# Side-chain swaps in a minibinder for a nucleotidyl transferase domain protein

The target was a polymerase nucleotidyl transferase domain-containing protein from unclassified Bacteroidota.

Target sequence: MISQSQINDVISKIVTYYKPEKILLFGSYANGTATEDSDLDLLVVKNSDLPRYKRALELRRYLRPFKFLFPIDLLVFTNEELVNQSTSSFSFANDVLSTCKIVYEKK

Starting binder sequence: RREFEALRREMLRIFNRARAAGYSDAELREVYEEFAEEFDEAFRKGNPAGIARLLRRMARILGL

Co-folded model of the target and the binder:
Amino acid sequence: MISQSQINDVISKIVTYYKPEKILLFGSYANGTATEDSDLDLLVVKNSDLPRYKRALELRRYLRPFKFLFPIDLLVFTNEELVNQSTSSFSFANDVLSTCKIVYEKK
Amino acid sequence: RREFEALRREMLRIFNRARAAGYSDAELREVYEEFAEEFDEAFRKGNPAGIARLLRRMARILGL
């Protein structure tokens, strides 16, 4: 399983090199059901003019030099996207927001 | 094996959904290429669970 120390290291690298507004932990590590086969699921909030899929690719490229040896699932939403998605009872963003842990928030 | 056939069908389903959502072939290739080394490693190791997780990550990145 991925340790809390490993999770903190990923968060620190994202904060330092990507400079997001917020990072949310979701999925099995957020709800306490993680197993040896679980991904670390992170939703990163950063305003950007890039399309959503390019934001995810950009963040993966920033993290690649650190060669984390465990599976990390990274998504990058803007604040506007979170607001627009949170109005649907079945949206992915609404599910994340209702069950997540905020692990970083820019002041 | 049946597991790999099911994963191939899931990949095709994801790409078809992405095209219907307006992604070009060039955009889909860009996303696939980002994961290409991880797919190659999972296939080489005979890891169908790893392939399934990579497909889920791709679908999430594409907003599907």

All structures and binding outcomes here were predicted, and none was checked by experiment.

## 1. F35->S

With F35->S, predicted binding held about steady against the template, the best design so far and here the starting binder. Binder F35, in helix 2, had rested against target R60, whereas serine made no lasting contact. Elsewhere, binder R53 gained contact with target P71. The ring seemed dispensable, but the swap was not kept.

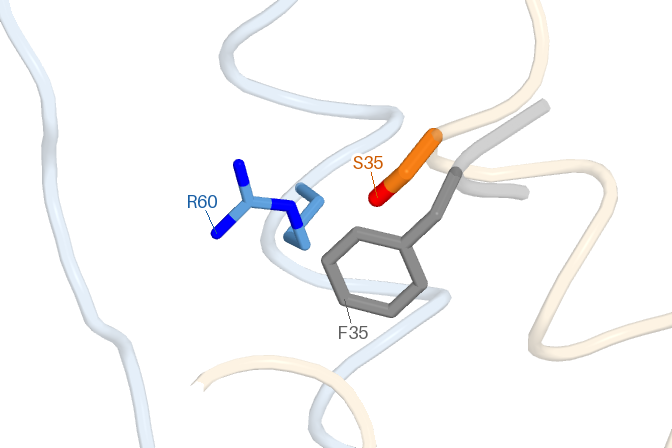
F35->S beside target R60, with the old side chain gray, the new one orange and the target blue. Throughout, dashed lines are the polar contacts of just the one model drawn; the discussion ignores those that don't recur across predictions.

## 2. Y23->L and E38->V

With Y23->L and E38->V, the binder likely ranked below the template. Binder Y23, in a loop, had lain against target Y53, and E38, in helix 2, had formed a salt bridge with target R60. The variant could not be placed reliably on the target. Losing either the aromatic ring or the charge could have been responsible.

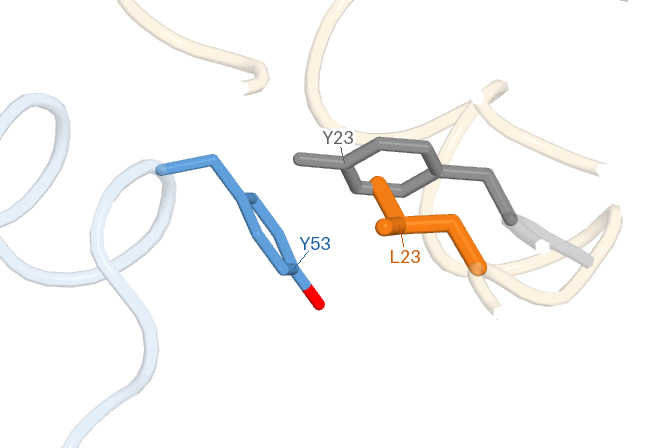
Y23->L beside target Y53.

## 3. Y23->R

With Y23->R in place, predicted binding fell. Again no reliable bound arrangement emerged, this time from a single swap. Both variants lacking binder Y23 had thus lost ground, suggesting that its ring suited target Y53 better than an aliphatic or charged side chain.

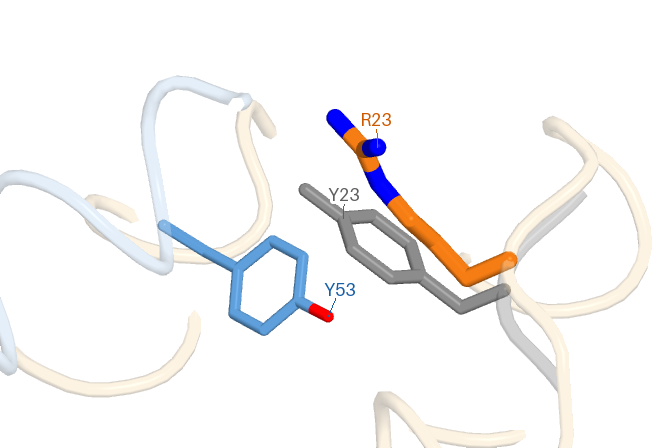
Y23->R beside target Y53.

## 4. E34->D and A49->L

The model said E34->D and A49->L greatly strengthened the interface, and this variant became the template. Binder E34, in helix 2, had touched target L57 and formed salt bridges with R60, R61 and R64. The shorter aspartate gave up R61, kept the other partners and added a hydrogen bond involving backbone with target R64.

In helix 3, binder A49 had made no stable contact, while leucine just grazed target D37. Binder R53 also gained a salt bridge to D37. Either change could have helped, and neither swap was tested alone.

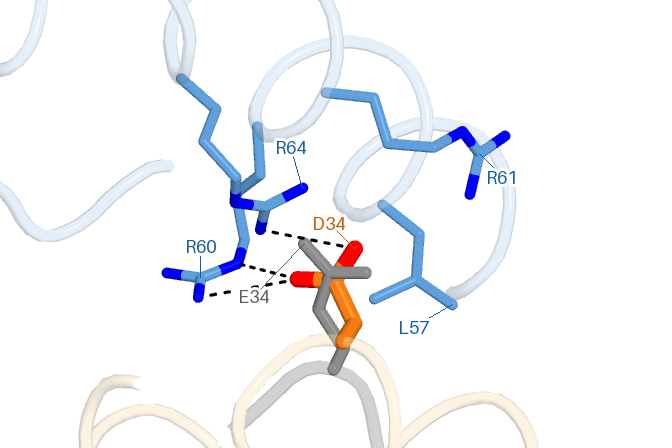
E34->D among target L57, R60, R61 and R64.

## 5. F35->Y and L49->G

Predicted binding for the F35->Y and L49->G variant was weaker than for the template. Tyrosine lay against target R60 as phenylalanine had, but glycine lost the light touch on target D37. Binder R53 lost its D37 salt bridge, and binder R57 left target P71. Flexible glycine may have loosened helix 3, although the tyrosine could also have contributed.

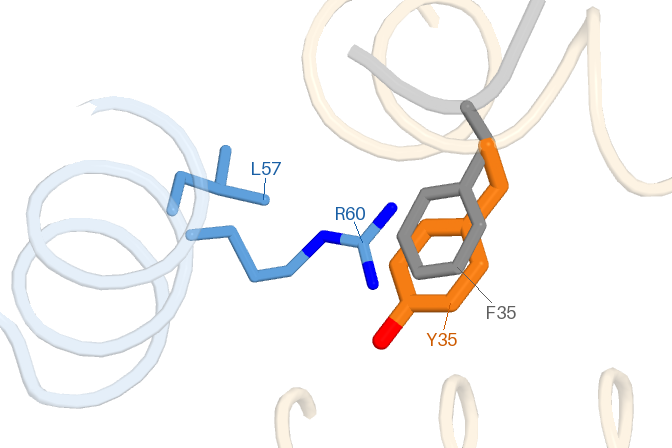
F35->Y near target L57 and R60.

## 6. F35->Q and E38->D

Once F35->Q and E38->D were introduced, the modelled interaction weakened sharply. The binder's ring contact and salt bridge with target R60 both dwindled to glancing contacts, and binder R57 left target P71. Since serine had been tolerated at position 35 in the starting binder, aspartate's shorter reach at 38 was a plausible cause, though it was not isolated.

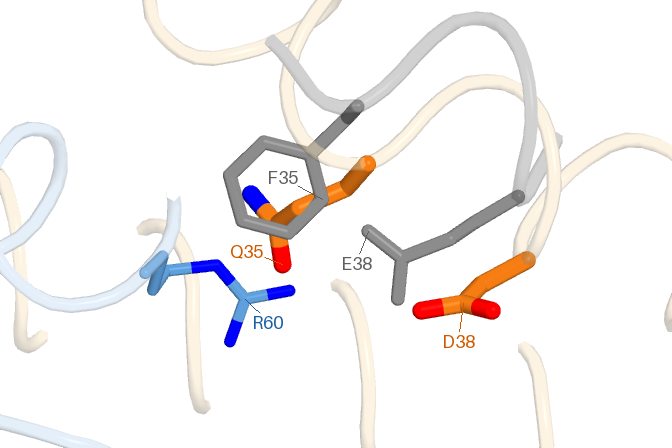
E38->D and F35->Q beside target R60.

## 7. R57->M

Introducing R57->M gave tighter predicted binding and a new template. Binder R57, in helix 3, had formed a salt bridge with target D39 and touched P71 and D73. Methionine instead nestled against target I72 and D73, while binder R53 traded its D37 salt bridge for contacts with D39 and P71. A flexible, uncharged side chain may have suited this partly nonpolar patch, especially as the arginine had lain near the like-charged target R60 in the starting complex.

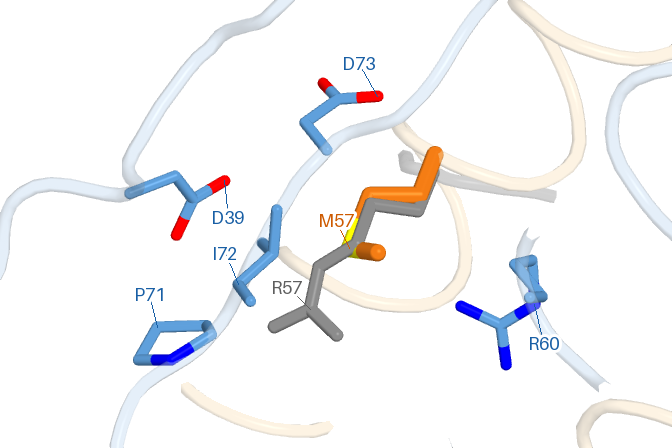
R57->M among target D39, R60, P71, I72 and D73.

## 8. R1->S and I51->V

With R1->S and I51->V, the binder likely ranked above the template, and both swaps were carried forward. Neither binder position 1, at the N-terminus, nor 51, in helix 3, held a contact with the target before or after. The contacts did not explain the gain.

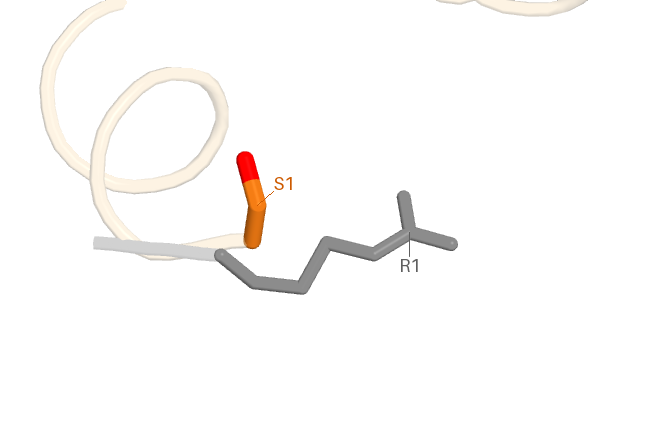
R1->S, with no target residue close enough to draw.

## 9. G50->A

With G50->A in place, predicted binding stayed about level, and the template was retained. Neither residue at this binder helix 3 position engaged the target. Alanine generally favors helices more than glycine does, but no benefit showed here.

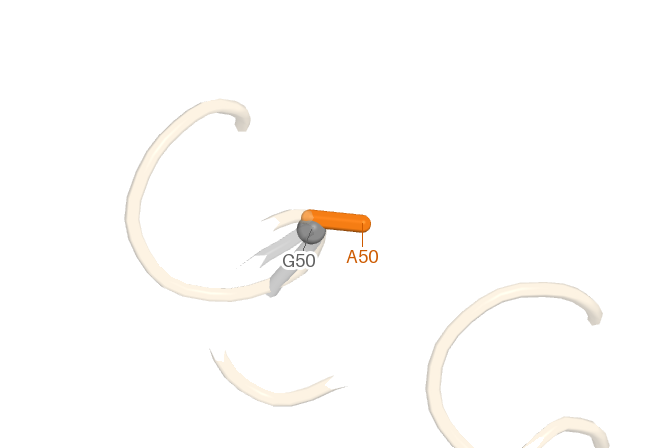
G50->A, with no target residue close enough to draw.

## 10. K45->R

The model said K45->R left the interface essentially intact, and the swap was not adopted. It preserved a positive charge in binder helix 2, where neither side chain had a steady partner on the target.

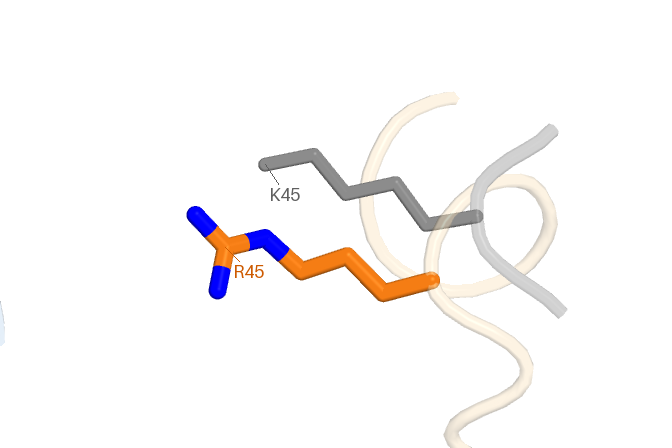
K45->R, with no target residue close enough to draw.

## 11. A42->G

Predicted binding for the A42->G variant seemed level with the template, which stayed in place. Neither residue made lasting contact with the target, and binder helix 2 apparently tolerated a glycine here.

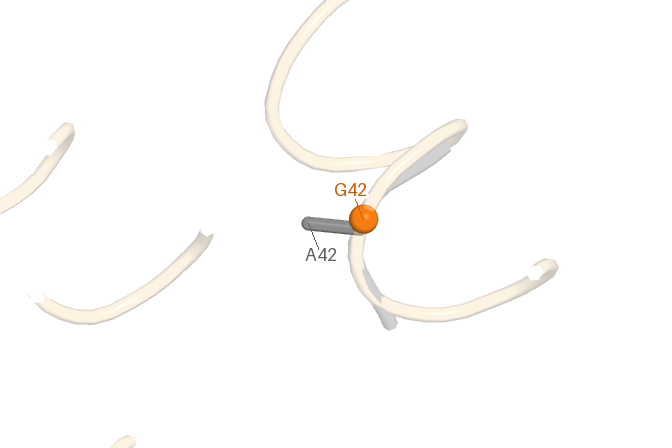
A42->G, with no target residue close enough to draw.

## 12. V31->A

Once V31->A was introduced, the computed interaction weakened. Binder V31, in helix 2, had pressed against target Y53, whereas alanine only brushed target L57. Binder L62 picked up a contact with Y53, evidently without making up the loss. Valine's branched bulk probably helped fill the space beside that ring.

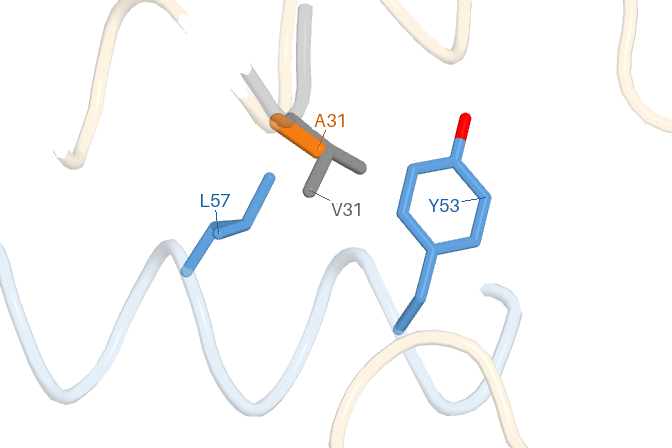
V31->A near target Y53 and L57.

## 13. D40->N

Introducing D40->N left predicted binding about steady, so the template stood. The swap removed a charge from binder helix 2 at a position with no stable target contact either way. Binder M57 regained a contact with target I72 that the template had lost, to no clear advantage.

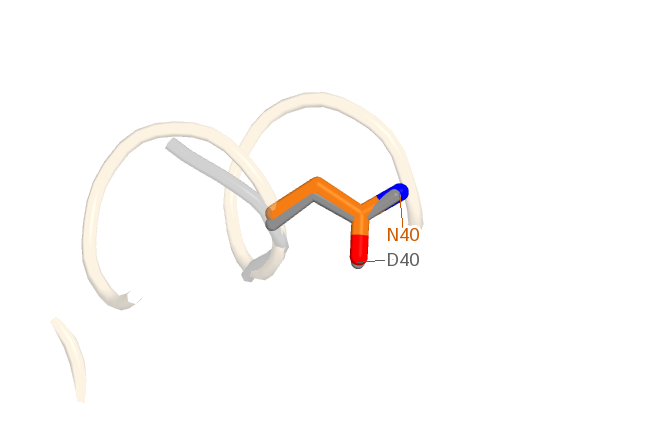
D40->N, with no target residue close enough to draw.

## 14. F35->Y and R60->V

With F35->Y and R60->V, the binder likely ranked far below the template. Tyrosine kept the contact with target R60. The binder's own R60, in helix 3, had formed salt bridges with target D41 and D73 and leaned on L75. Valine touched target L75 and F92 and made a backbone hydrogen bond with target R52, but could not pair with the acids.

The binder shifted on the target, with binder D34 losing its hydrogen bond to target R64 and binder R53 leaving target P71. New contacts from binder D34, M57 and I61 did not compensate. The lost salt bridges were the likeliest cause, although F35->Y was never tested alone and both variants carrying it fared worse.

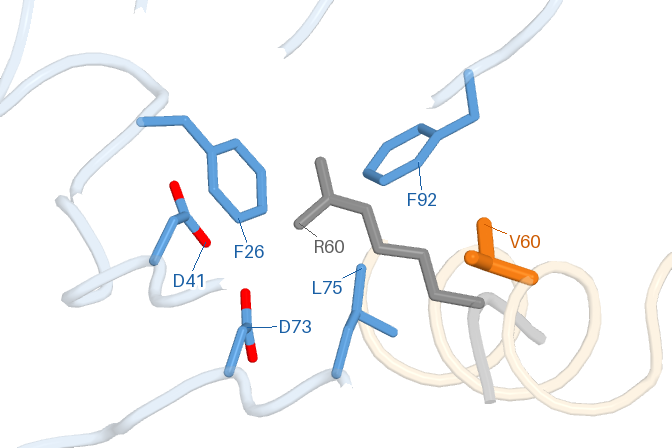
R60->V among target F26, D41, D73, L75 and F92.

## 15. L12->R

With L12->R in place, predicted binding hardly moved, and the swap was left out. This position in binder helix 1 had no steady target contact with either residue, which probably explained why a new charge mattered so little.

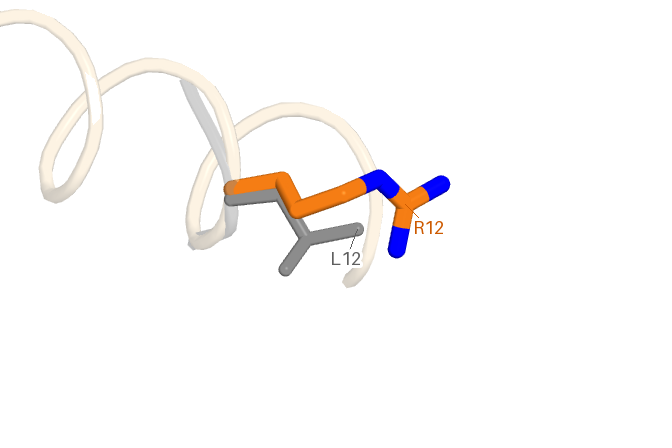
L12->R, with no target residue close enough to draw.

## 16. F4->L and F39->L

The model said F4->L and F39->L left the interface about as strong as before, so neither was kept. These binder positions, in helices 1 and 2, held no target contacts as phenylalanine or leucine. Binder M57 gained a contact with target P71 without evident benefit.

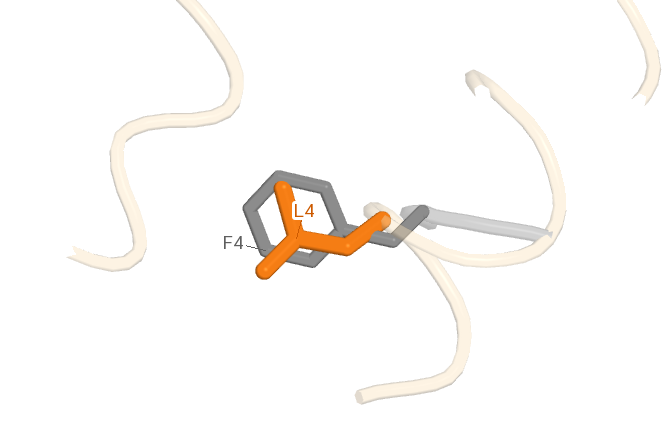
F4->L, with no target residue close enough to draw.

## What the predictions favored

The best design was variant 8, carrying R1->S, E34->D, A49->L, I51->V and R57->M. It had a confidently modelled interface and was predicted to bind far better than the starting binder.

Final binder sequence: SREFEALRREMLRIFNRARAAGYSDAELREVYEDFAEEFDEAFRKGNPLGVARLLRMMARILGL

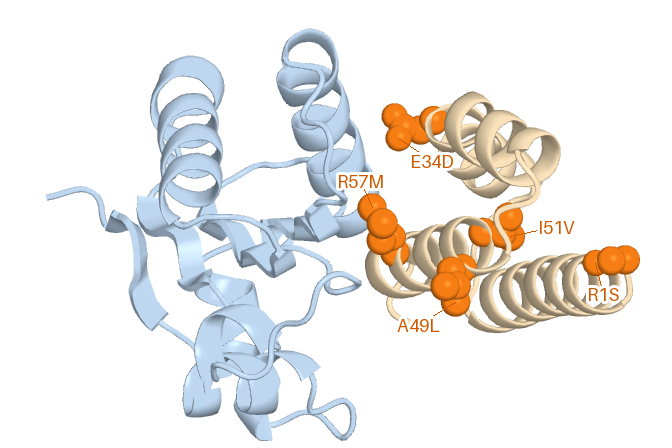
The final complex, with the target pale blue, the binder pale orange and side chains that differ from the start as orange spheres.

Around target Y53, the predictions favored aromatic and nonpolar bulk: tyrosine at binder 23 and valine at 31, joined by the untested I61. Facing the target's basic helix, they favored acids of suitable reach. Binder E30 paired with target K54, D34 with R60 and R64, and E38 with R60.

The target's acidic patch was best met by arginine, with binder R60 bridging target D41 and D73, and binder R53 and R56 pairing with D39. At binder 57, however, methionine was preferred to arginine.

The predictions argued against replacing binder Y23 with arginine or shrinking V31. Less directly, since the swaps came in pairs, they also discouraged shortening or neutralizing E38, removing the charge at binder 60, and placing glycine at 49 or tyrosine at 35.